# Design review: a nanobody against a Streptomyces transcriptional activator domain

The surface this nanobody covers is mostly helical. One helix presents a tryptophan among threonines and histidines before running into a short loop, and other helices add a patch of mixed polar and aliphatic side chains. The target is a bacterial transcriptional activator domain-containing protein from Streptomyces.

Target sequence: MRGRPFSGADLTWAAARIQEMLVRITDVAHTLATWHRTAPRPDLTAARRVVTRGLDIDDSAEILYQDWMLIENQAGNRAGVSAAYETLRTVNQRLEIGMEGETEKVFDTIMSRTAS

Starting nanobody (VHH, 122 residues): QVQLQESGGGLVQAGDSLRLSCTTSGSTSRLNITGWFRQAPGEEREFGASIFRGGVTEYADSVKGRFTISRDNAKNTVYLQMNSLKAEDTAVYYCAALRIVRRSSLDYIRYWGQGTQVTVSS

Folding the sequences together gives this model.
């Protein structure tokens, strides 16, 4: 979805159907990202690709930013970890919502290992 | 809790077909994705094919067009139909599955079967 909410004019059933679709798409992307990045021979390119596609559809799907951070950390790309975190922070600020605690945990886990 | 059992391996000739089965026991309703990895002698396990709970499939480039993954939910079984087999398909084939425990990128469980040998003679 190209990021235009249907607030105020939405039919209740249409909004519910769209949200169900976004949840399913996000679940598929998250599962495949985990599947590829945690394989014995990780395919970080495939993992990154499915995250990117999921975020193209729903750039507010916070779980996919967690996946993105973990993928970039596994690739040794510290700038990519920070970019994923900052991108989410910008999205959440635009949406006037806070960062989820699980996202902060993921970020802290990655950066704690770096600081040690 | 979740156990995966492969079957259907064996010795075949190049060009033959073979169907592998992966039967799941335990709490199978929570598996998000099931698939096949393979390991040739001296190599790491590599991805072959996967099927998502909702039916989306994915294949490694080396098997696209020759292998087909499918699922029979009534039997808790995932199949790998392998056609036009080549000598380079010789490997131990492992069934694998992933469960997302909760909505966190740190919470997942990966399961493995014990493997089934497929040998393709030329």
């Amino acid at each position: 979805m190209r990021g235009r909410p249907f607030s105020g004019a939405d039919l209740t059933w249409a909004a519910a159907r769209i949200q169900e679709m976004l949840v399913r798409i996000t679940d598929v992307a998250h599962t495949l990202a985990t599947w590829h990045r945690t394989a014995p021979r990780p395919d970080l390119t495939a993992a990154r690709r499915v995250v990117t596609r999921g975020l193209d559809i729903d750039d507010s799907a916070e779980i996919l930013y967690q996946d993105w951070m973990l993928i970039e950390n596994q690739a040794g790309n510290r700038a990519g970890v920070s970019a994923a975190y900052e991108t989410l922070r910008t999205v959440n600020q635009r949406l006037e919502i806070g960062m989820e605690g699980e996202t902060e945990k993921v970020f802290d886990t990655i950066m704690s290992r770096t600081a040690s | 809790q979740v156990q995966l059992q492969e079957s259907g391996g064996g010795l075949v000739q190049a060009g033959d077909s073979l169907r592998l089965s992966c039967t799941t026991s335990g709490s199978t309703s929570r598996l998000n994705i099931t698939g096949w990895f393979r390991q040739a002698p001296g190599e790491e396990r590599e991805f072959g094919a996967s099927i998502f709970r909702g039916g989306v499939t994915e294949y490694a480039d080396s098997v696209k067009g020759r292998f087909t993954i499918s699922r029979d939910n009534a039997k808790n079984t995932v199949y790998l139909q392998m056609n036009s087999l080549k000598a380079e398909d010789t490997a131990v084939y492992y069934c694998a599955a992933l469960r997302i425990v909760r909505r966190s990128s740190l919470d997942y469980i990966r399961y493995w079967g014990q493997g089934t040998q497929v040998t393709v003679s030329s």

Numbering is sequential along each chain and follows no antibody scheme. All structures and outcomes here are computed predictions, untested by experiment. Substitutions are always in the binder, and each mutant is made from and compared with the parent, the best design so far.

## Around the target's tryptophan

R110A removes a CDR3 arginine that lies against target W35 and hydrogen-bonds to its backbone and to target T38. In simulations of the complex, the mutant is predicted to bind far less favorably than the parent and is dropped. No reliable pose emerges, plausibly because alanine can neither reach the ring nor supply those bonds.

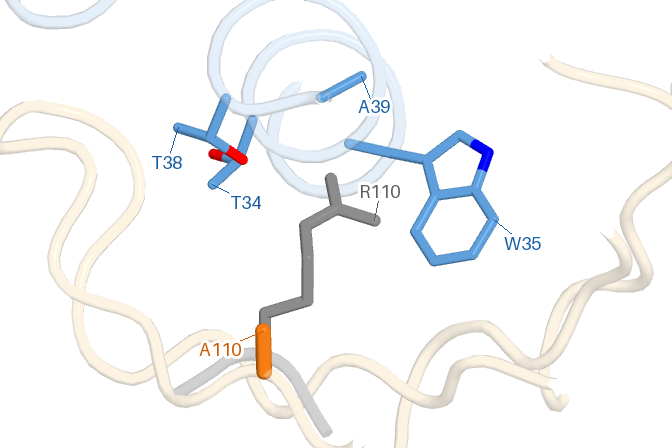
R110A overlaid on the parent's pose, with the old side chain gray, the new one orange and target T34, W35, T38 and A39 blue. The close-ups each come from a single predicted structure, whose polar contacts are dashed; the text follows the consensus of the predictions, so the two can differ.

G35K+R110K changes the same arginine and a CDR1 glycine that only grazes target W35. Predicted affinity falls sharply, and the binder cannot be placed with confidence. Keeping a positive charge at 110 does not rescue this pair, though either lysine could be responsible.

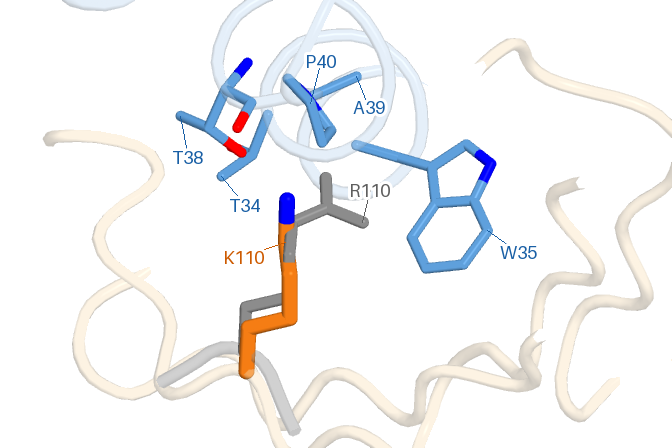
R110K overlaid on the parent's pose, near target W35, T38 and P40.

G35L alters only that glycine at the edge of target W35. It is expected to impair binding severely. The nanobody adopts a different pose, with its L35 just brushing target A14, which suggests that the original arrangement has no room for leucine.

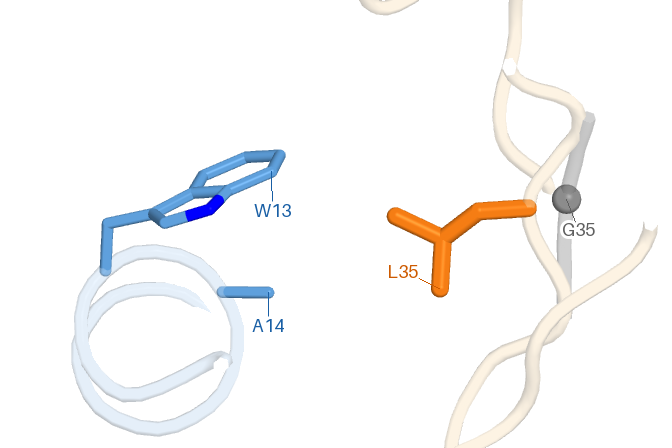
G35L near target W13 and A14, with the parent overlaid on the new pose.

## CDR3 and CDR1 across the helices

A96P+L106F replaces an alanine touching target W35 and a leucine nestled against target L70, K105 and V106. The affinity forecast is a steep decline from the parent. There is no dependable pose to inspect; proline may distort the base of CDR3, or phenylalanine may fit the leucine's site poorly.

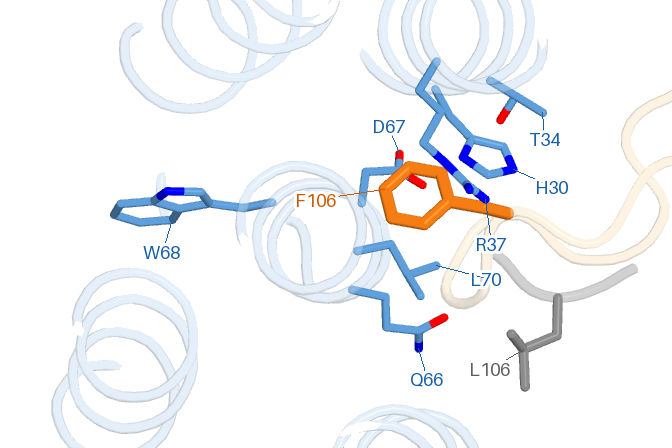
L106F overlaid on the parent's pose, near target R37, Q66, D67 and L70.

L98N+Y108A changes two side chains resting on target T34, the leucine also meeting target W35 and the tyrosine target T38. The predicted effect is to weaken binding greatly. The complex is left uncertain, perhaps because both substitutions strip nonpolar surface from the same area.

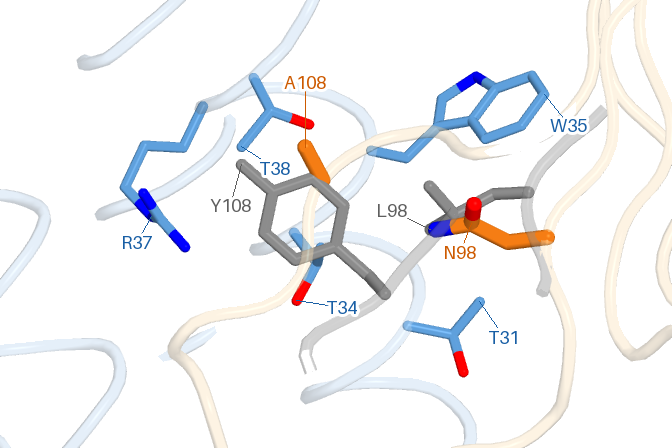
L98N and Y108A with target T34, W35 and T38.

L98I+S105H changes that leucine along with a serine that hydrogen-bonds to target R37, Q66 and D67, partly through its backbone. This mutant is predicted to bind much less favorably than the parent. No convincing pose is found, and the effect of isoleucine's branching cannot be separated from that of histidine's bulk.

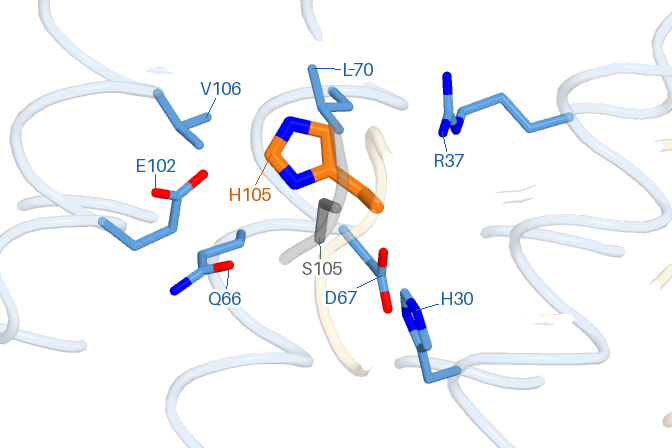
S105H with target R37, Q66, D67 and L70.

I33L+Y108L puts leucine in place of a CDR1 isoleucine on target T31 and W35 and the tyrosine on target T34 and T38. Computed affinity drops a long way, with no settled pose. Hydrophobicity alone seems insufficient at one or both positions.

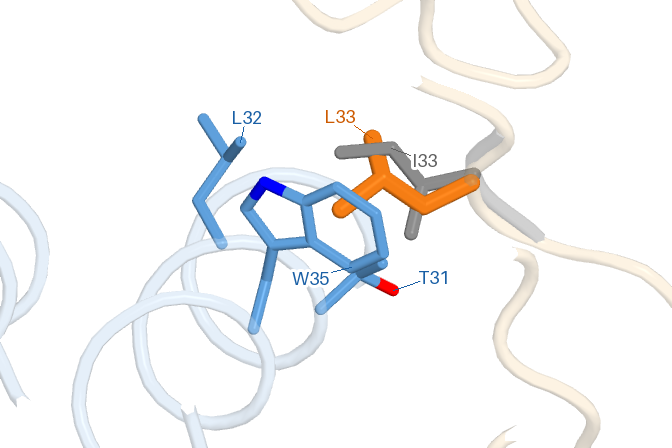
I33L overlaid on the parent's pose, beside target T31, L32 and W35.

G35I returns to the glycine that skims target W35. It is predicted to impair binding heavily, and the binder's placement is unresolved. Together with the leucine and lysine mutants, this suggests that binder position 35 has to stay small.

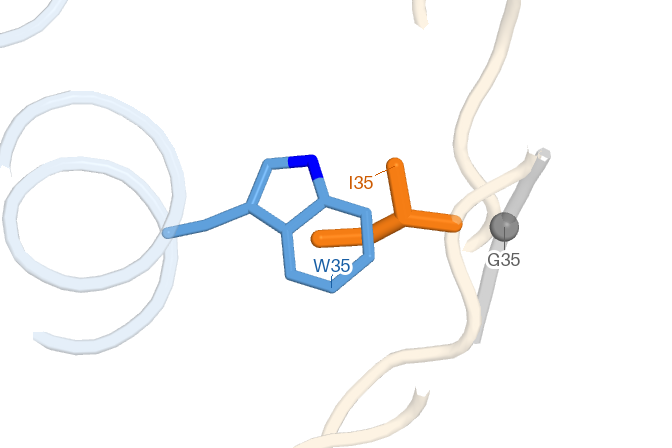
G35I overlaid on the parent's pose, beside target W35.

L98W enlarges the leucine lying on target T34 and W35. The modelled result is a large decline in affinity. No trustworthy pose shows why, but an indole may be too big for a space that leucine already fills.

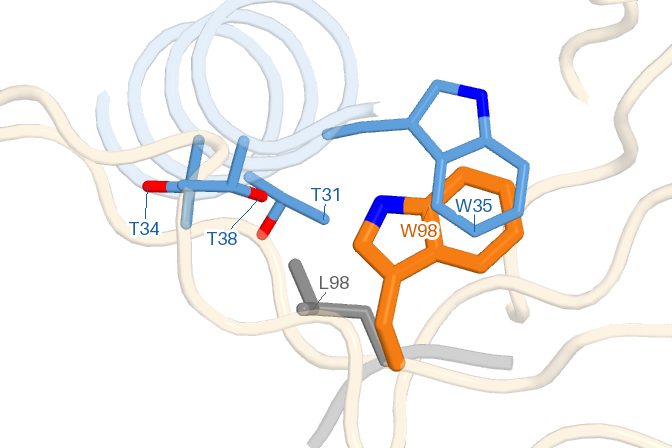
L98W overlaid on the parent's pose, near target T31, T34, W35 and T38.

## The CDR3 serines and the acidic patch

S105Y exchanges the serine bonded to target R37, Q66 and D67 for an aromatic residue. Its computed effect is to weaken binding greatly. The tyrosine gives up those bonds and settles on target L70 and V106, both of which binder L106 loses. It appears to displace its own neighbor.

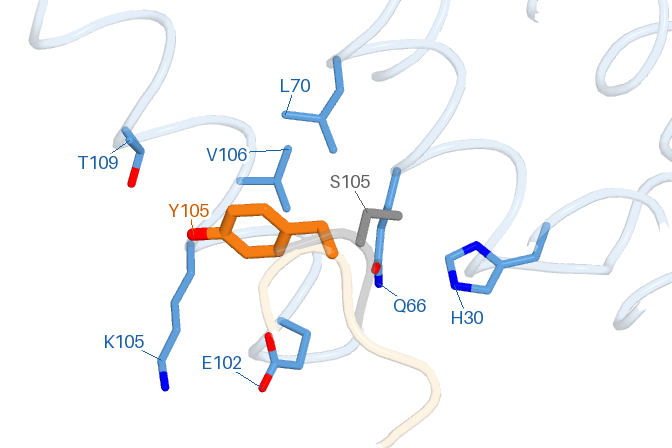
S105Y with target Q66, L70 and V106.

N32Y+S105N changes the same serine and a CDR1 asparagine in marginal contact with target T31. The mutant is expected to bind far less favorably than the parent and has no well-defined pose. Even a modestly larger polar residue may not suit position 105, although the tyrosine could equally be the cause.

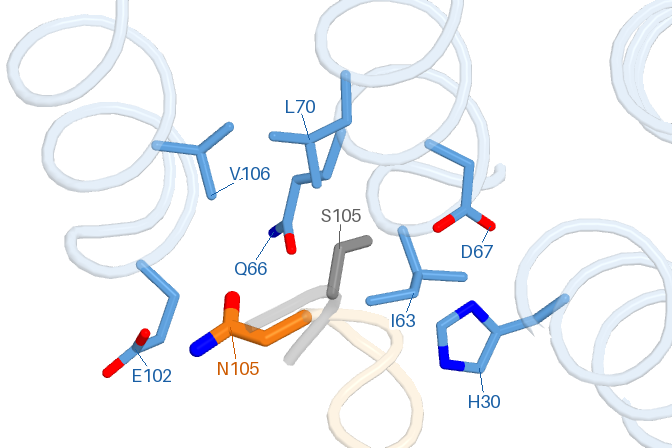
S105N overlaid on the parent's pose, near target I63, Q66 and D67.

S104L+R110N replaces a serine hydrogen-bonded to target E102 and the arginine spanning target W35 and T38. Predicted affinity goes down steeply, and the pose is uncertain. Leucine's side chain cannot hydrogen-bond and asparagine lacks arginine's reach, so either may contribute.

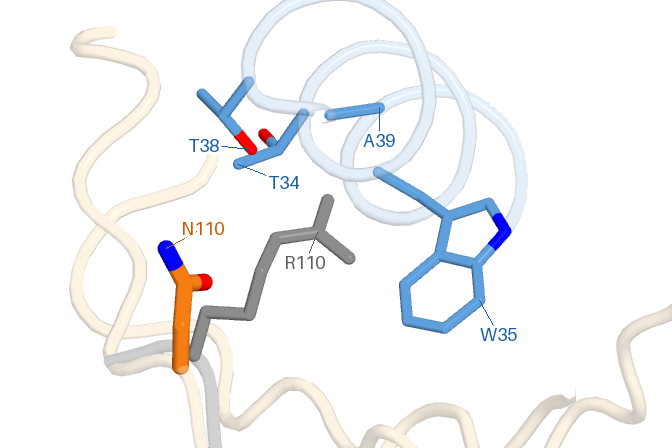
R110N overlaid on the parent's pose, near target W35, T38 and A39.

R102H+S105I alters an arginine that pairs with target E102 near the like charge of target K105, plus the serine held by target R37, Q66 and D67. The pair is expected to impair binding badly, so the starting design remains the parent. Binder H102 makes no stable contact, while I105 lies against target H30, Q66, D67 and L70 without hydrogen bonds. Binder S104 and L106 lose their packing on target E102 and V106, respectively. The added nonpolar contact apparently cannot offset these losses.

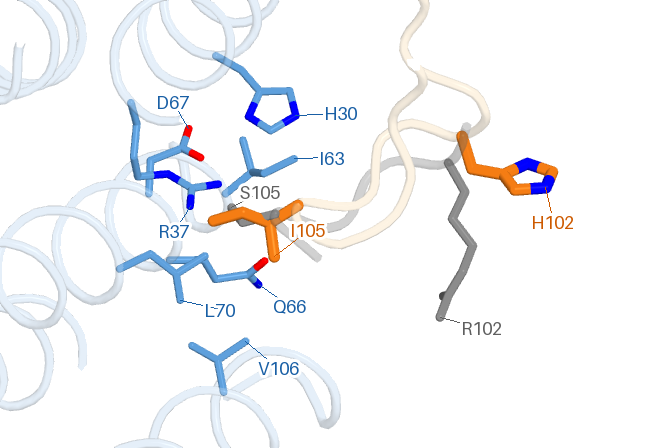
S105I and R102H with target H30, Q66, D67 and L70.

## Along the threonine-rich helix

I100W enlarges a CDR3 isoleucine that sits on target H30 and T34. The affinity forecast is an improvement, and this mutant becomes the parent. The tryptophan keeps both contacts and adds packing and a hydrogen bond with target T31, while binder F52 gains target D27. An indole likely suits this partly polar surface because it combines a broad face with a hydrogen-bond donor.

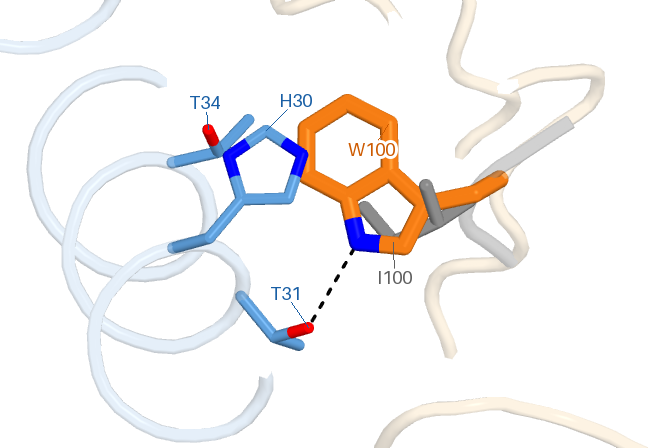
I100W with target H30, T31 and T34.

F52M+R110W replaces the CDR2 phenylalanine on target D27, V28 and T31 and the arginine on target W35 and T38. The predicted effect is to strengthen binding, and both substitutions join I100W in the parent. Binder M52 touches target V28, T31 and L32, and W110 covers target W35, T38 and A39 while retaining a hydrogen bond to T38.

Nearby packing shifts too. Binder N32 gains target T31, F47 gains target W35 as A96 loses it, and W100 trades target T31 and T34 for D27. Tryptophan may do the arginine's job with more surface, and flexible methionine may follow the helix better, but neither can be credited alone.

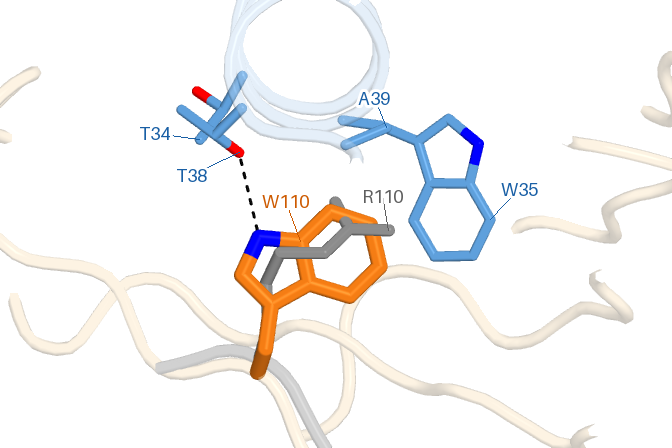
R110W with target T34, W35, T38 and A39.

## The base and middle of CDR3, with CDR2

S50N+S105Y changes a CDR2 serine against target W35 and the CDR3 serine, now bonded to target R37, I63, Q66 and D67. The mutant is predicted to bind less favorably than the parent, which is kept. Binder N50 still meets target W35, whereas Y105 swaps its hydrogen bonds for packing on target L70, E102 and V106, and S104 loses its bond to target E102. The lost polar network is the likelier cause, given the result of S105Y alone.

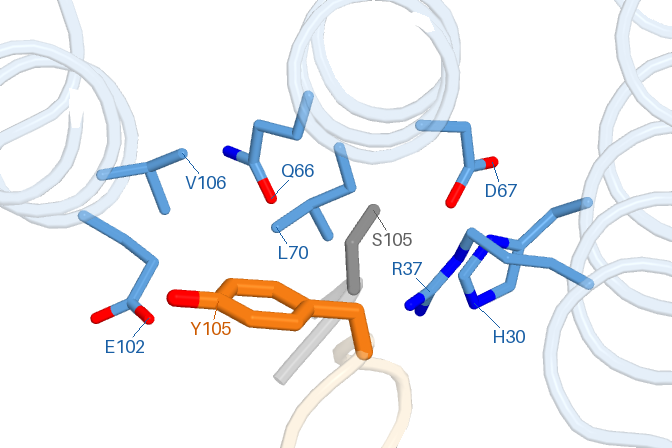
S105Y with target Q66, D67, L70, E102 and V106.

A97L+L98P replaces an alanine that scarcely reaches target W35 and the leucine on target T34 and W35. Modelled affinity falls greatly, and no credible pose remains. Proline may disrupt the strand leading into CDR3, and the new leucine may crowd it.

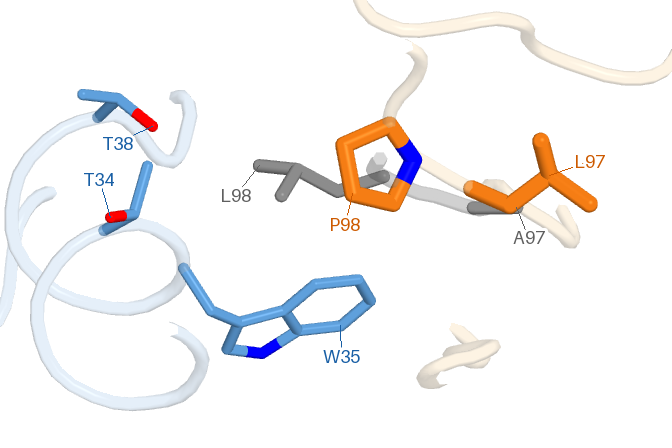
A97L and L98P overlaid on the parent's pose, near target T34, W35 and T38.

W110H shrinks the ring covering target W35, T38 and A39. It is predicted to impair binding and is not kept. Histidine preserves the packing and hydrogen bond with target T38 but loses W35 and A39. Although contacts also shift elsewhere, this suggests that position 110 needs to reach the target's tryptophan as well as its threonine.

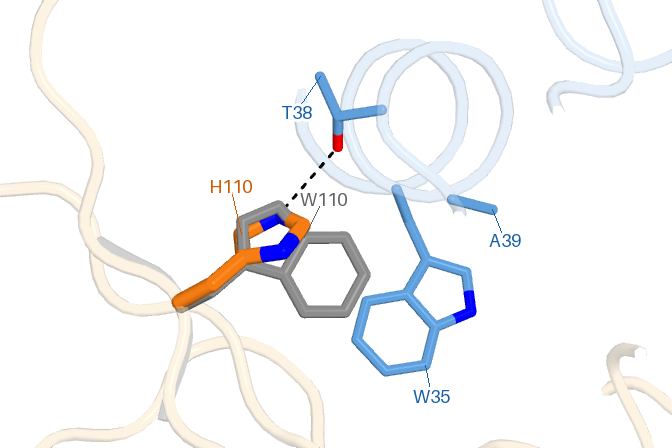
W110H with target W35, T38 and A39.

L106P replaces the leucine set against target L70, K105 and V106. The computed effect is much weaker binding, so the parent stands. Proline only skims target E102, and binder R103 loses its salt bridge to target D27. The substitution probably both removes a hydrophobic anchor and reshapes the loop.

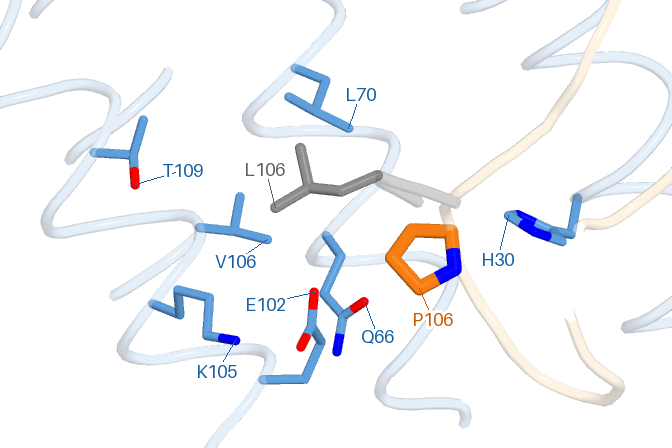
L106P with target L70, E102, K105 and V106.

## The interface as a whole

The best design is I100W+F52M+R110W, which has a confidently modelled interface and is predicted to bind far better than the start.

Final sequence: QVQLQESGGGLVQAGDSLRLSCTTSGSTSRLNITGWFRQAPGEEREFGASIMRGGVTEYADSVKGRFTISRDNAKNTVYLQMNSLKAEDTAVYYCAALRWVRRSSLDYIWYWGQGTQVTVSS

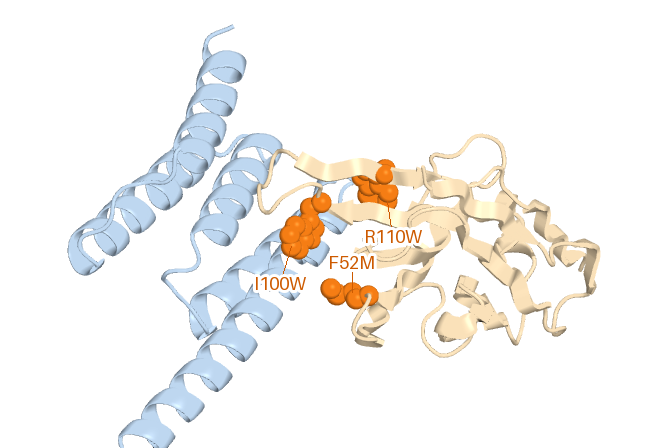
The final complex, with the target pale blue, the binder pale orange and the F52M, I100W and R110W side chains as orange spheres.

The predictions favor a binder that surrounds target W35 and covers its helix. Binder I33, F37, L98 and Y108 supply nonpolar packing, and positions 100 and 110 suit large aromatic side chains that can also hydrogen-bond to target T31 and T38. Methionine fits at 52, though its own contribution is unknown. Framework E44 and E46 form salt bridges with target R41 in the final model, but no mutant tests them.

On the neighboring helices, the predictions favor a small polar residue at binder 105 for the network around target Q66 and D67, and leucine at 106 against target L70 and V106. Binder S104 and R103 add polar links to target E102 and D27, respectively. The models disfavor bulk at binder 35 and 105, tryptophan at 98, proline at 106 and a short side chain at 110. Evidence against changing binder 32, 33, 50, 96, 97, 102, 104 and 108 is weaker, since it comes only from paired substitutions.